The target is a phosphopantetheine-binding protein from Streptomyces.

Target sequence: MNDFTLDDLRGVLNQAAGEDGSFTFGDADAGLTYAELGYDSLVLLEVAAVISATWGVQVPDEAVDVSATPRGTVELVRGKRVAVPA

Starting nanobody (VHH), numbered sequentially along the chain: QVQLQESGGGLVQAGSSLRLACAATGSLSGLRSMGWYRQAPGKQRGMVAIITANGATVYADSVKGRFTISRDNAKNTVYLQMNSLKPEDTATYYCHAVIRRSPGPYSGSDGYWGQGTQVTVSS

Backbone model:
């Protein structure tokens, strides 16, 4: 059972952002909001869809709102995966 | 180069309103968001409100329902409408802009700060 990681999230963000979203963030900045990092709500909507499809979890809206943080997204998605019986 | 010019601060009584403005000039290609932070004496600088390039907004819990951020794209200016002001809103308010032009990790050099404008709310 592979946990969802910050590196996984960075990969999904890069995939979702297309031609404008080749930028990323370091581990030290994972506590900033997506708005502070410069992501927009359309990219985050795509991120939620990709996470749901790839990791088979329901991504709560608060995990991918522009007021959320990358670290918060990882924690919420991991909480959803841990709740599923092995 | 990017320059941010704040205006609209002042001394007001509790319950009053103020409207801050921040005009951005210079090389704005790659502008991702603009917003307001504040710092009171003895406290860390904290986010107040952010508006993204596509108009999504974020507010600190302490100001939700009282403050409204907006943007005039034609003037590259953001506004903070501050209603129902309280003494705890007293702070220096800083305009901030995030500009991301190249691939790579976010860094402090992607952020630009204004000089700050003082808001003082007396009881």
């Amino acid at each position: 059972m592979n946990d969802f990681t910050l590196d996984d999230l960075r990969g999904v963000l890069n995939q979702a952002a297309g031609e404008d979203g080749s930028f990323t963030f370091g581990d030290a900045d994972a506590g900033l909001t997506y708005a502070e990092l410069g992501y927009d709500s359309l990219v985050l909507l795509e991120v939620a869809a990709v996470i749901s499809a790839t990791w088979g979890v329901q991504v709560p809206d608060e995990a991918v709102d522009v007021s959320a943080t990358p670290r918060g997204t990882v924690e919420l998605v991991r909480g959803k995966r841990v709740a599923v019986p092995a | 180069q990017v320059q941010l010019q704040e205006s609209g601060g002042g001394l007001v009584q509790a319950g009053s309103s103020l409207r801050l403005a921040c005009a951005a000039t210079g090389s704005l290609s790659g502008l991702r968001s603009m917003g307001w932070y504040r710092q009171a004496p003895g406290k860390q600088r904290g986010m107040v409100a952010i508006i993204t390039a596509n108009g999504a907004t974020v507010y600190a819990d302490s100001v939700k329902g009282r403050f409204t951020i907006s943007r005039d794209n034609a003037k590259n200016t953001v506004y903070l409408q501050m209603n129902s002001l309280k003494p705890e809103d007293t702070a220096t308010y800083y305009c901030h802009a995030v500009i991301r032009r190249s691939p790579g990790p976010y860094s402090g050099s992607d952020g630009y700060w204004g000089q700050g404008t003082q808001v003082t709310v007396s009881s």

All structures and binding effects described here are computed predictions, and none has been measured.

## Candidate 1: G104A/P105V

In the binder's CDR3, G104A/P105V leaves predicted binding about the same. A104 keeps the backbone hydrogen bond to target T24, adds one to target S22 and packs against target F23. V105, like proline, rests on target T24 and F25. The added contacts bring no evident benefit, and the starting design remains the current lead.

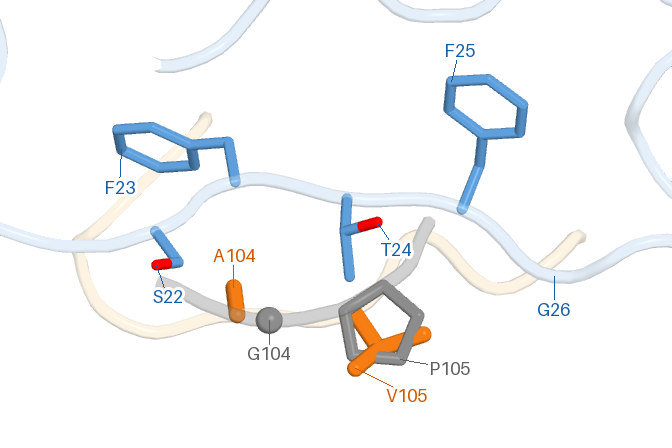
G104A/P105V near target S22 to G26, with old side chains in gray, new ones in orange and target residues in blue. In every panel, a dashed line is a polar contact in that particular model; the description keeps to bonds found in a majority of the models.

## Candidate 2: Y106G/G111E

Predicted binding is far stronger with the CDR3 pair Y106G/G111E, which becomes the current lead. Position 106 gives up a backbone hydrogen bond to target T24 and packing against target F25, D29, L32 and L37. E111 rests on target L32, where glycine had no lasting contact. The binder shifts, and its R32 and S33 now hydrogen-bond to the backbone of target T24 and E36, respectively. Removing the ring may allow a better overall fit, but the two mutations' contributions cannot be separated.

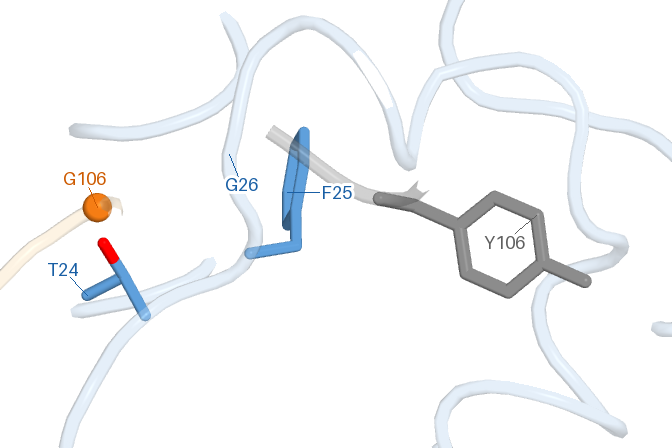
Y106G near target T24, F25 and G26, with the old binder superimposed on the new pose.

## Candidate 3: S109R

S109R in CDR3 is predicted to be very harmful. Serine hydrogen-bonds to target D29 through both backbone and side chain, whereas the variant cannot be placed reliably. Although its charge complements aspartate, arginine is probably too long for this site.

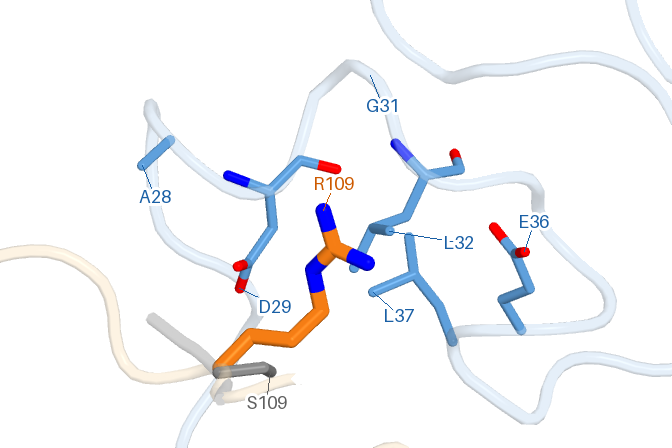
S109R overlaid on the earlier pose, near target D29, L32, E36 and L37.

## Candidate 4: S33K

The CDR1 mutation S33K scores far below the current lead. Serine sits against target E36 and hydrogen-bonds to its backbone. Lysine yields no dependable binding geometry, suggesting that this close approach leaves little room for a long side chain.

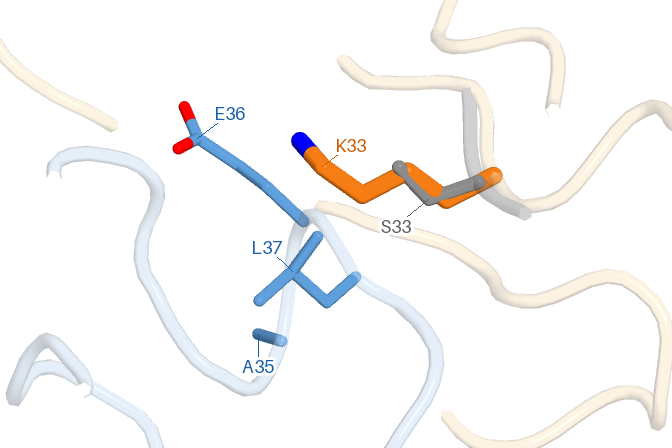
S33K overlaid on the earlier pose, beside target A35, E36 and L37.

## Candidate 5: E111D

E111D in CDR3 is expected to hurt binding. Glutamate packs against target L32, but aspartate makes no persistent contact. Because the charge is unchanged, the likely difference is glutamate's extra methylene, which provides reach and some nonpolar surface.

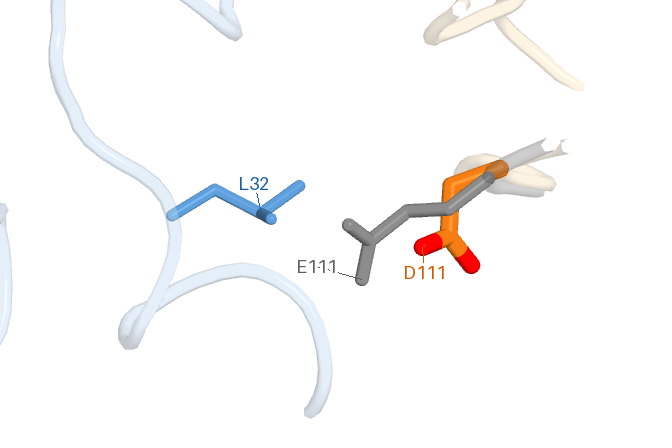
E111D beside target L32.

## Candidate 6: G106A

G106A in CDR3 is predicted to be harmless but no improvement, so glycine stays. Glycine grazes target T24, F25 and G26, while alanine grazes only the last. Binder R100 gains contacts with target G21 and S22. A methyl group appears to fit at this lightly engaged position.

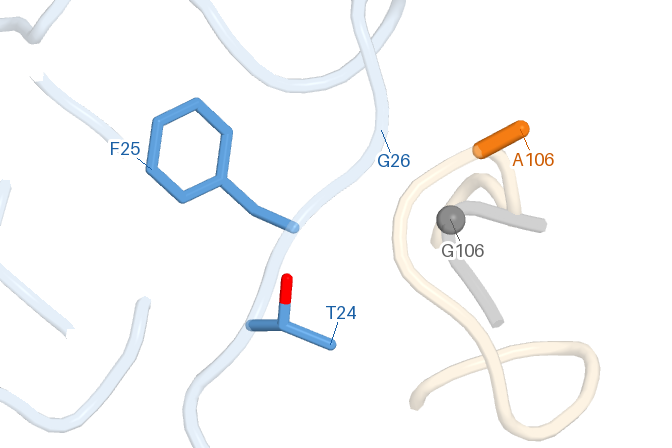
G106A near target T24, F25 and G26.

## Candidate 7: A56S

A56S in CDR2 is predicted to stabilize the complex and joins the current lead. Both residues only brush target D40, but binder N54 gains a hydrogen bond to that aspartate, and binder R100 packs against target S22. The benefit may be indirect, with the small polar serine helping to position the loop beside an acidic group.

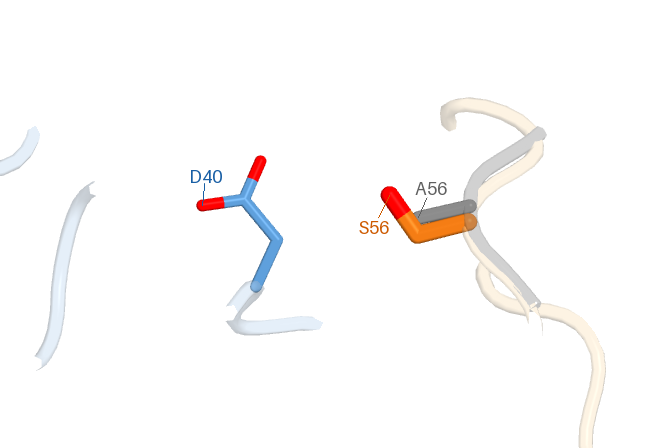
A56S beside target D40.

## Candidate 8: S56F/V98K

With S56F/V98K, predicted binding is much weaker. In the current lead, S56 in CDR2 lies near target D40 and V98 in CDR3 packs against target E36. The variant has no reliable placement. An aromatic ring beside aspartate or a long lysine in valine's space could each be responsible.

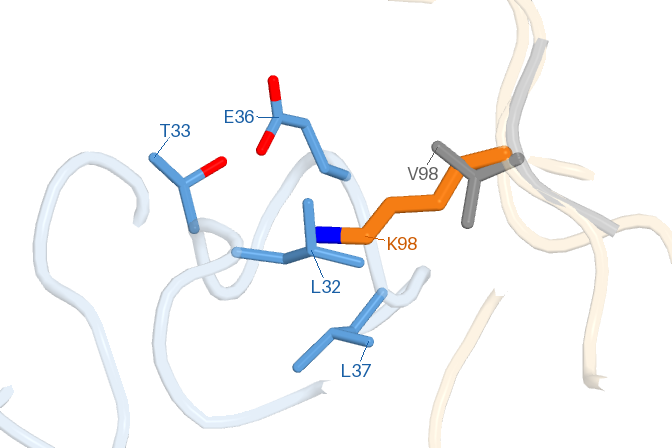
V98K overlaid on the earlier pose, near target L32, T33, E36 and L37.

## Candidate 9: I50T

I50T in CDR2 is predicted to destabilize the complex severely. Isoleucine covers target A35, and with threonine the binder's position becomes uncertain. The shorter, more polar side chain is probably a poor partner for alanine's methyl group.

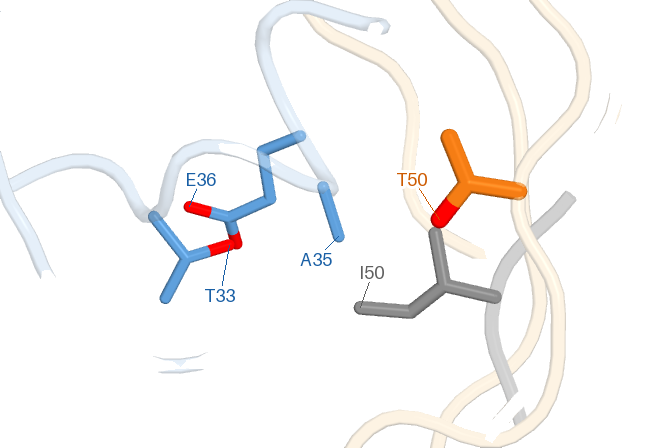
I50T near target T33, A35 and E36.

## Candidate 10: N54S/S56L

The CDR2 pair N54S/S56L scores below the current lead. Shortening residue 54 removes its hydrogen bond to target D40, while L56 packs against that aspartate, which serine only brushed. Trading a polar partner for a hydrophobic neighbor plausibly suits the carboxylate poorly, although neither mutation is tested alone.

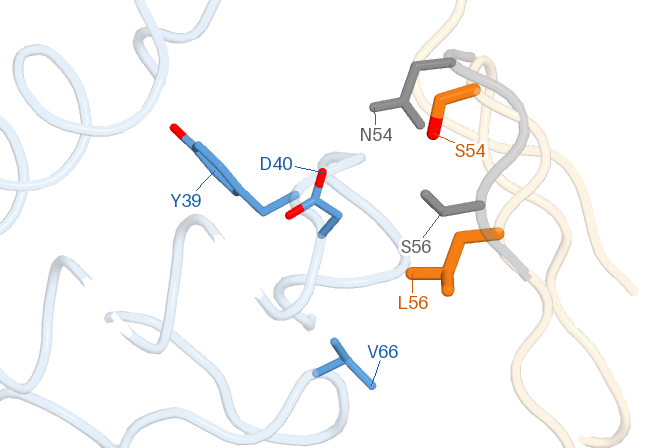
N54S/S56L near target Y39, D40 and V66.

## Candidate 11: G104L/S109G

G104L/S109G in CDR3 is expected to hurt binding greatly. L104 loses glycine's faint contact with target G21, and G109 retains only the backbone hydrogen bond to target D29. Hydrogen bonds from binder N54 to target D40 and from binder S107 to target G26 also disappear. Removing one glycine and adding another may change the loop's preferred shape.

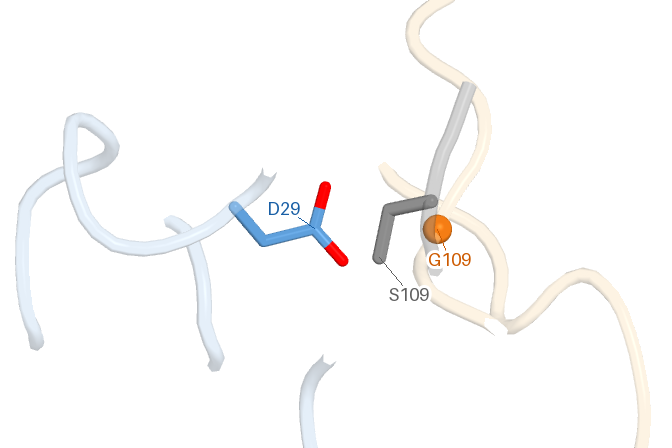
S109G beside target D29.

## Candidate 12: S109V

Predicted binding is stronger with S109V in CDR3, and the mutation is carried forward. Valine keeps the backbone hydrogen bond to target D29 and replaces the side-chain bond with packing against target D29 and L37. Meanwhile, binder R32 exchanges hydrogen bonds to the backbone of target F23 and T24 for a salt bridge with target E19. A compact hydrophobic group seems to suit this site better than a hydroxyl.

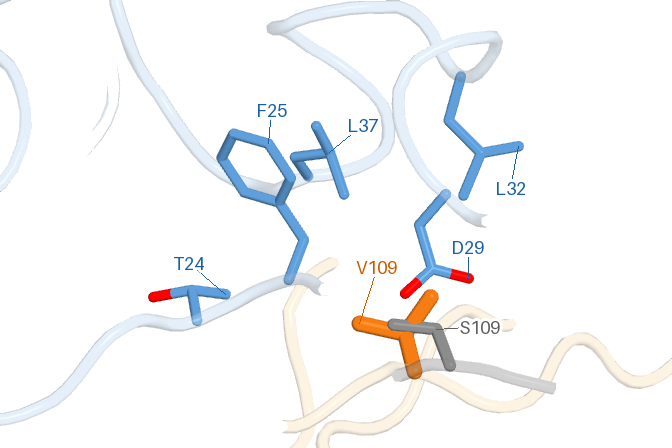
S109V among target T24, F25, D29, L32 and L37.

## Candidate 13: S33P

S33P in CDR1 is predicted to be highly damaging. Serine's packing and hydrogen bond at target E36 give way to a model with no trustworthy orientation. Proline lacks both a hydroxyl and a backbone NH and restricts the loop, any of which could disrupt this contact.

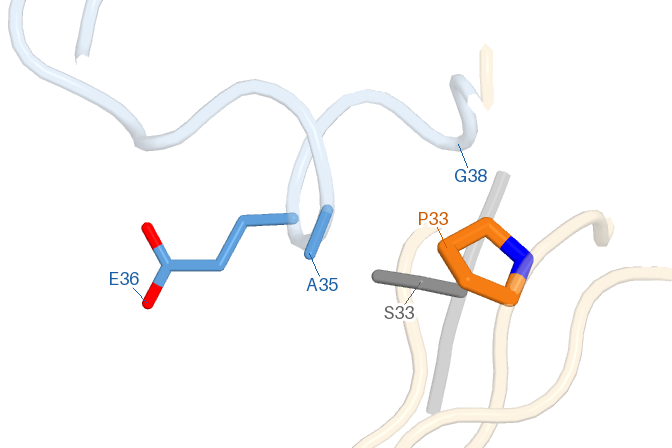
S33P near target A35, E36 and G38.

## Candidate 14: V58I/R100E

V58I/R100E scores far below the current lead. The binder adopts a different pose, moving CDR2 residue 58 from target V66 to target F23 and D29. In CDR3, E100 loses arginine's packing against target F23. Charge reversal near an acidic surface is a plausible cause, but the pair does not isolate it.

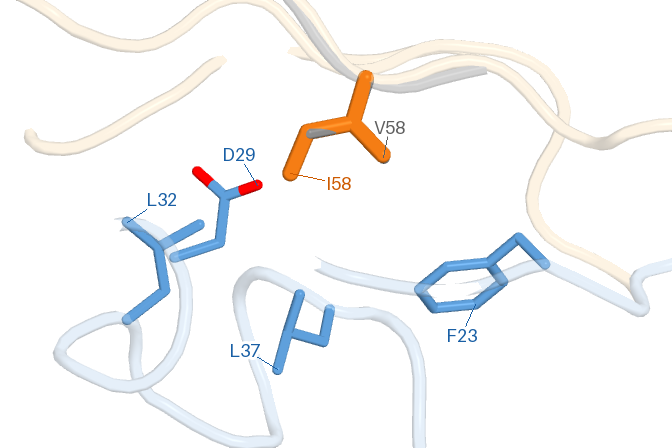
V58I near target F23, D29, L32 and L37, with the old binder superimposed on the new pose.

## Candidate 15: V58I/V109S

V58I/V109S weakens predicted binding. I58 keeps its contact with target V66 and adds target A35. S109 regains its side-chain hydrogen bond to target D29 but loses valine's packing, and binder R32 trades its salt bridge for its earlier hydrogen bonds. Reversing the helpful S109V could explain the decline, so the effect of V58I remains unclear.

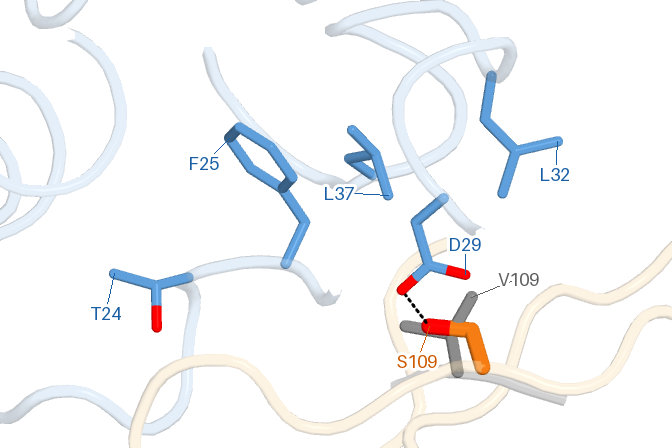
V109S among target T24, F25, D29, L32 and L37.

## Candidate 16: V98I/G104S

The CDR3 pair V98I/G104S is predicted to destabilize the complex. Isoleucine packs against target E36 just as valine does, and S104 loses only a glancing contact with target S22. These small contact changes do not explain the result.

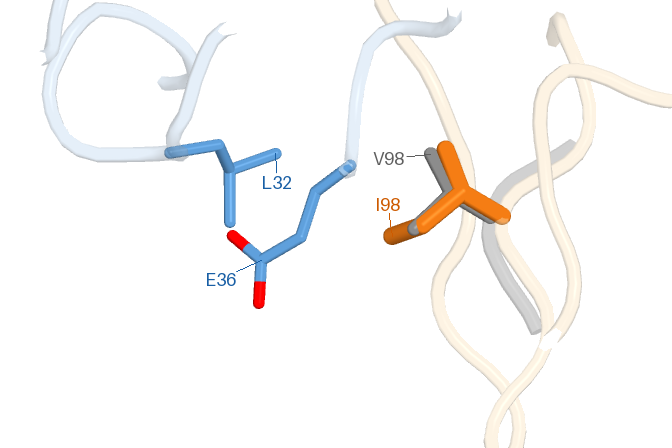
V98I near target L32 and E36.

## Candidate 17: S107L

S107L in CDR3 scores about level with the current lead and is not retained. Serine and leucine both skim target T24, F25 and G26, suggesting that the added hydrophobic bulk finds little to pack against.

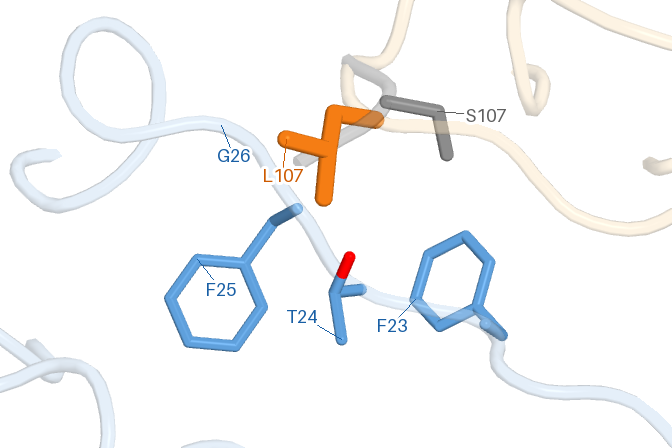
S107L near target F23, T24, F25 and G26.

## Candidate 18: R32S

Predicted binding is far weaker with R32S in CDR1. Arginine forms a salt bridge with target E19, packs against target L37 and hydrogen-bonds to that leucine's backbone. Serine instead bonds to the backbone of target E36, while binder S33 loses its own bond there. Arginine's reach and charge both appear to matter.

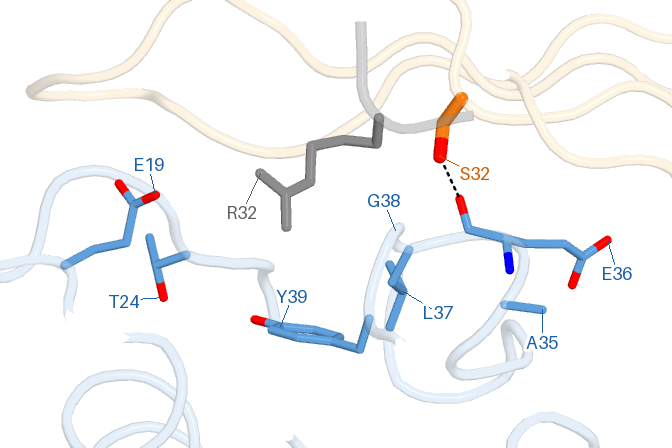
R32S near target E19, T24 and A35 to Y39.

## Candidate 19: R32N/V98Y

R32N/V98Y, spanning CDR1 and CDR3, is expected to hurt binding severely. No convincing bound arrangement emerges. Asparagine cannot reproduce arginine's salt bridge with target E19, and tyrosine may crowd target E36 where valine fits. Either mutation or both could account for the loss.

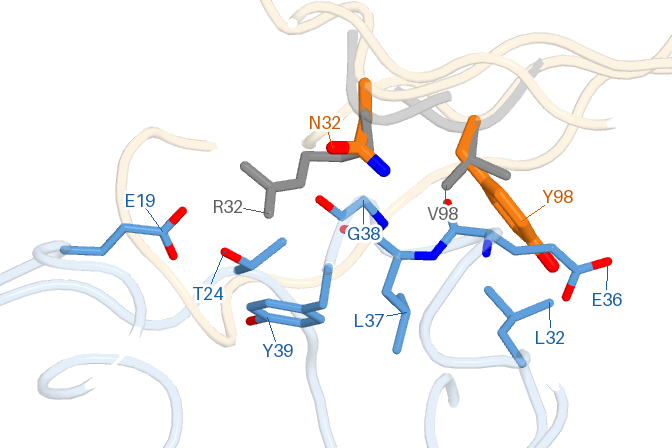
R32N/V98Y overlaid on the earlier pose, near target E19, L32, E36 and L37.

## Final design

The best design is candidate 12, which carries A56S/Y106G/S109V/G111E. Its predicted binding is far stronger than that of the starting nanobody, and its interface is modelled with confidence.

Final sequence: QVQLQESGGGLVQAGSSLRLACAATGSLSGLRSMGWYRQAPGKQRGMVAIITANGSTVYADSVKGRFTISRDNAKNTVYLQMNSLKPEDTATYYCHAVIRRSPGPGSGVDEYWGQGTQVTVSS

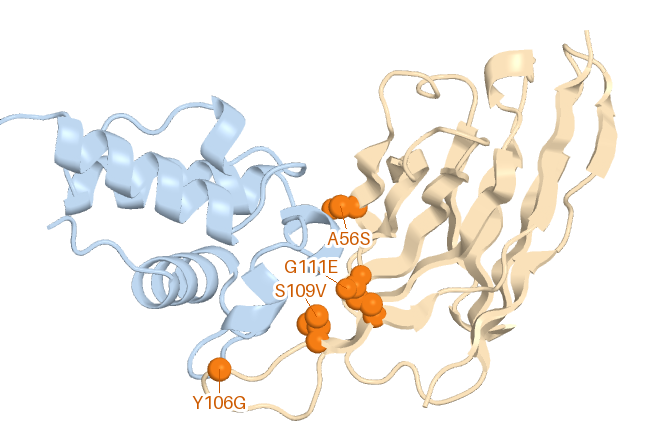
The final complex, with the target in pale blue, the binder in pale orange and side chains that differ from the start as orange spheres.

## What the target wants from a binder

The predictions favor a close fit around target A35 to G38. In CDR1, they prefer the long, positive R32, which reaches target E19 and L37, and the small hydrogen-bonding S33 against target E36. Binder Y37 in the framework hydrogen-bonds to the same glutamate, while binder H96 and V98 pack against it. In CDR2, hydrophobic I50 is favored over target A35, alongside T52 on target G38 and V58 on target V66. A small polar residue suits binder position 56.

In CDR3, the favored arrangement places compact V109 against target D29 and L37, E111 within reach of target L32, and R100 against target F23. Binder position 106 accepts glycine or alanine, and position 107 accepts serine or leucine.

The predictions argue against lysine or proline at binder position 33, arginine at 109, and shorter side chains at 32, 50 or 111. Larger residues at 56 and 98 and glutamate at 100 also look unfavorable, although that evidence comes only from paired mutations. Despite the target's acidic surface, positive charge is expected to help only where the side chain fits.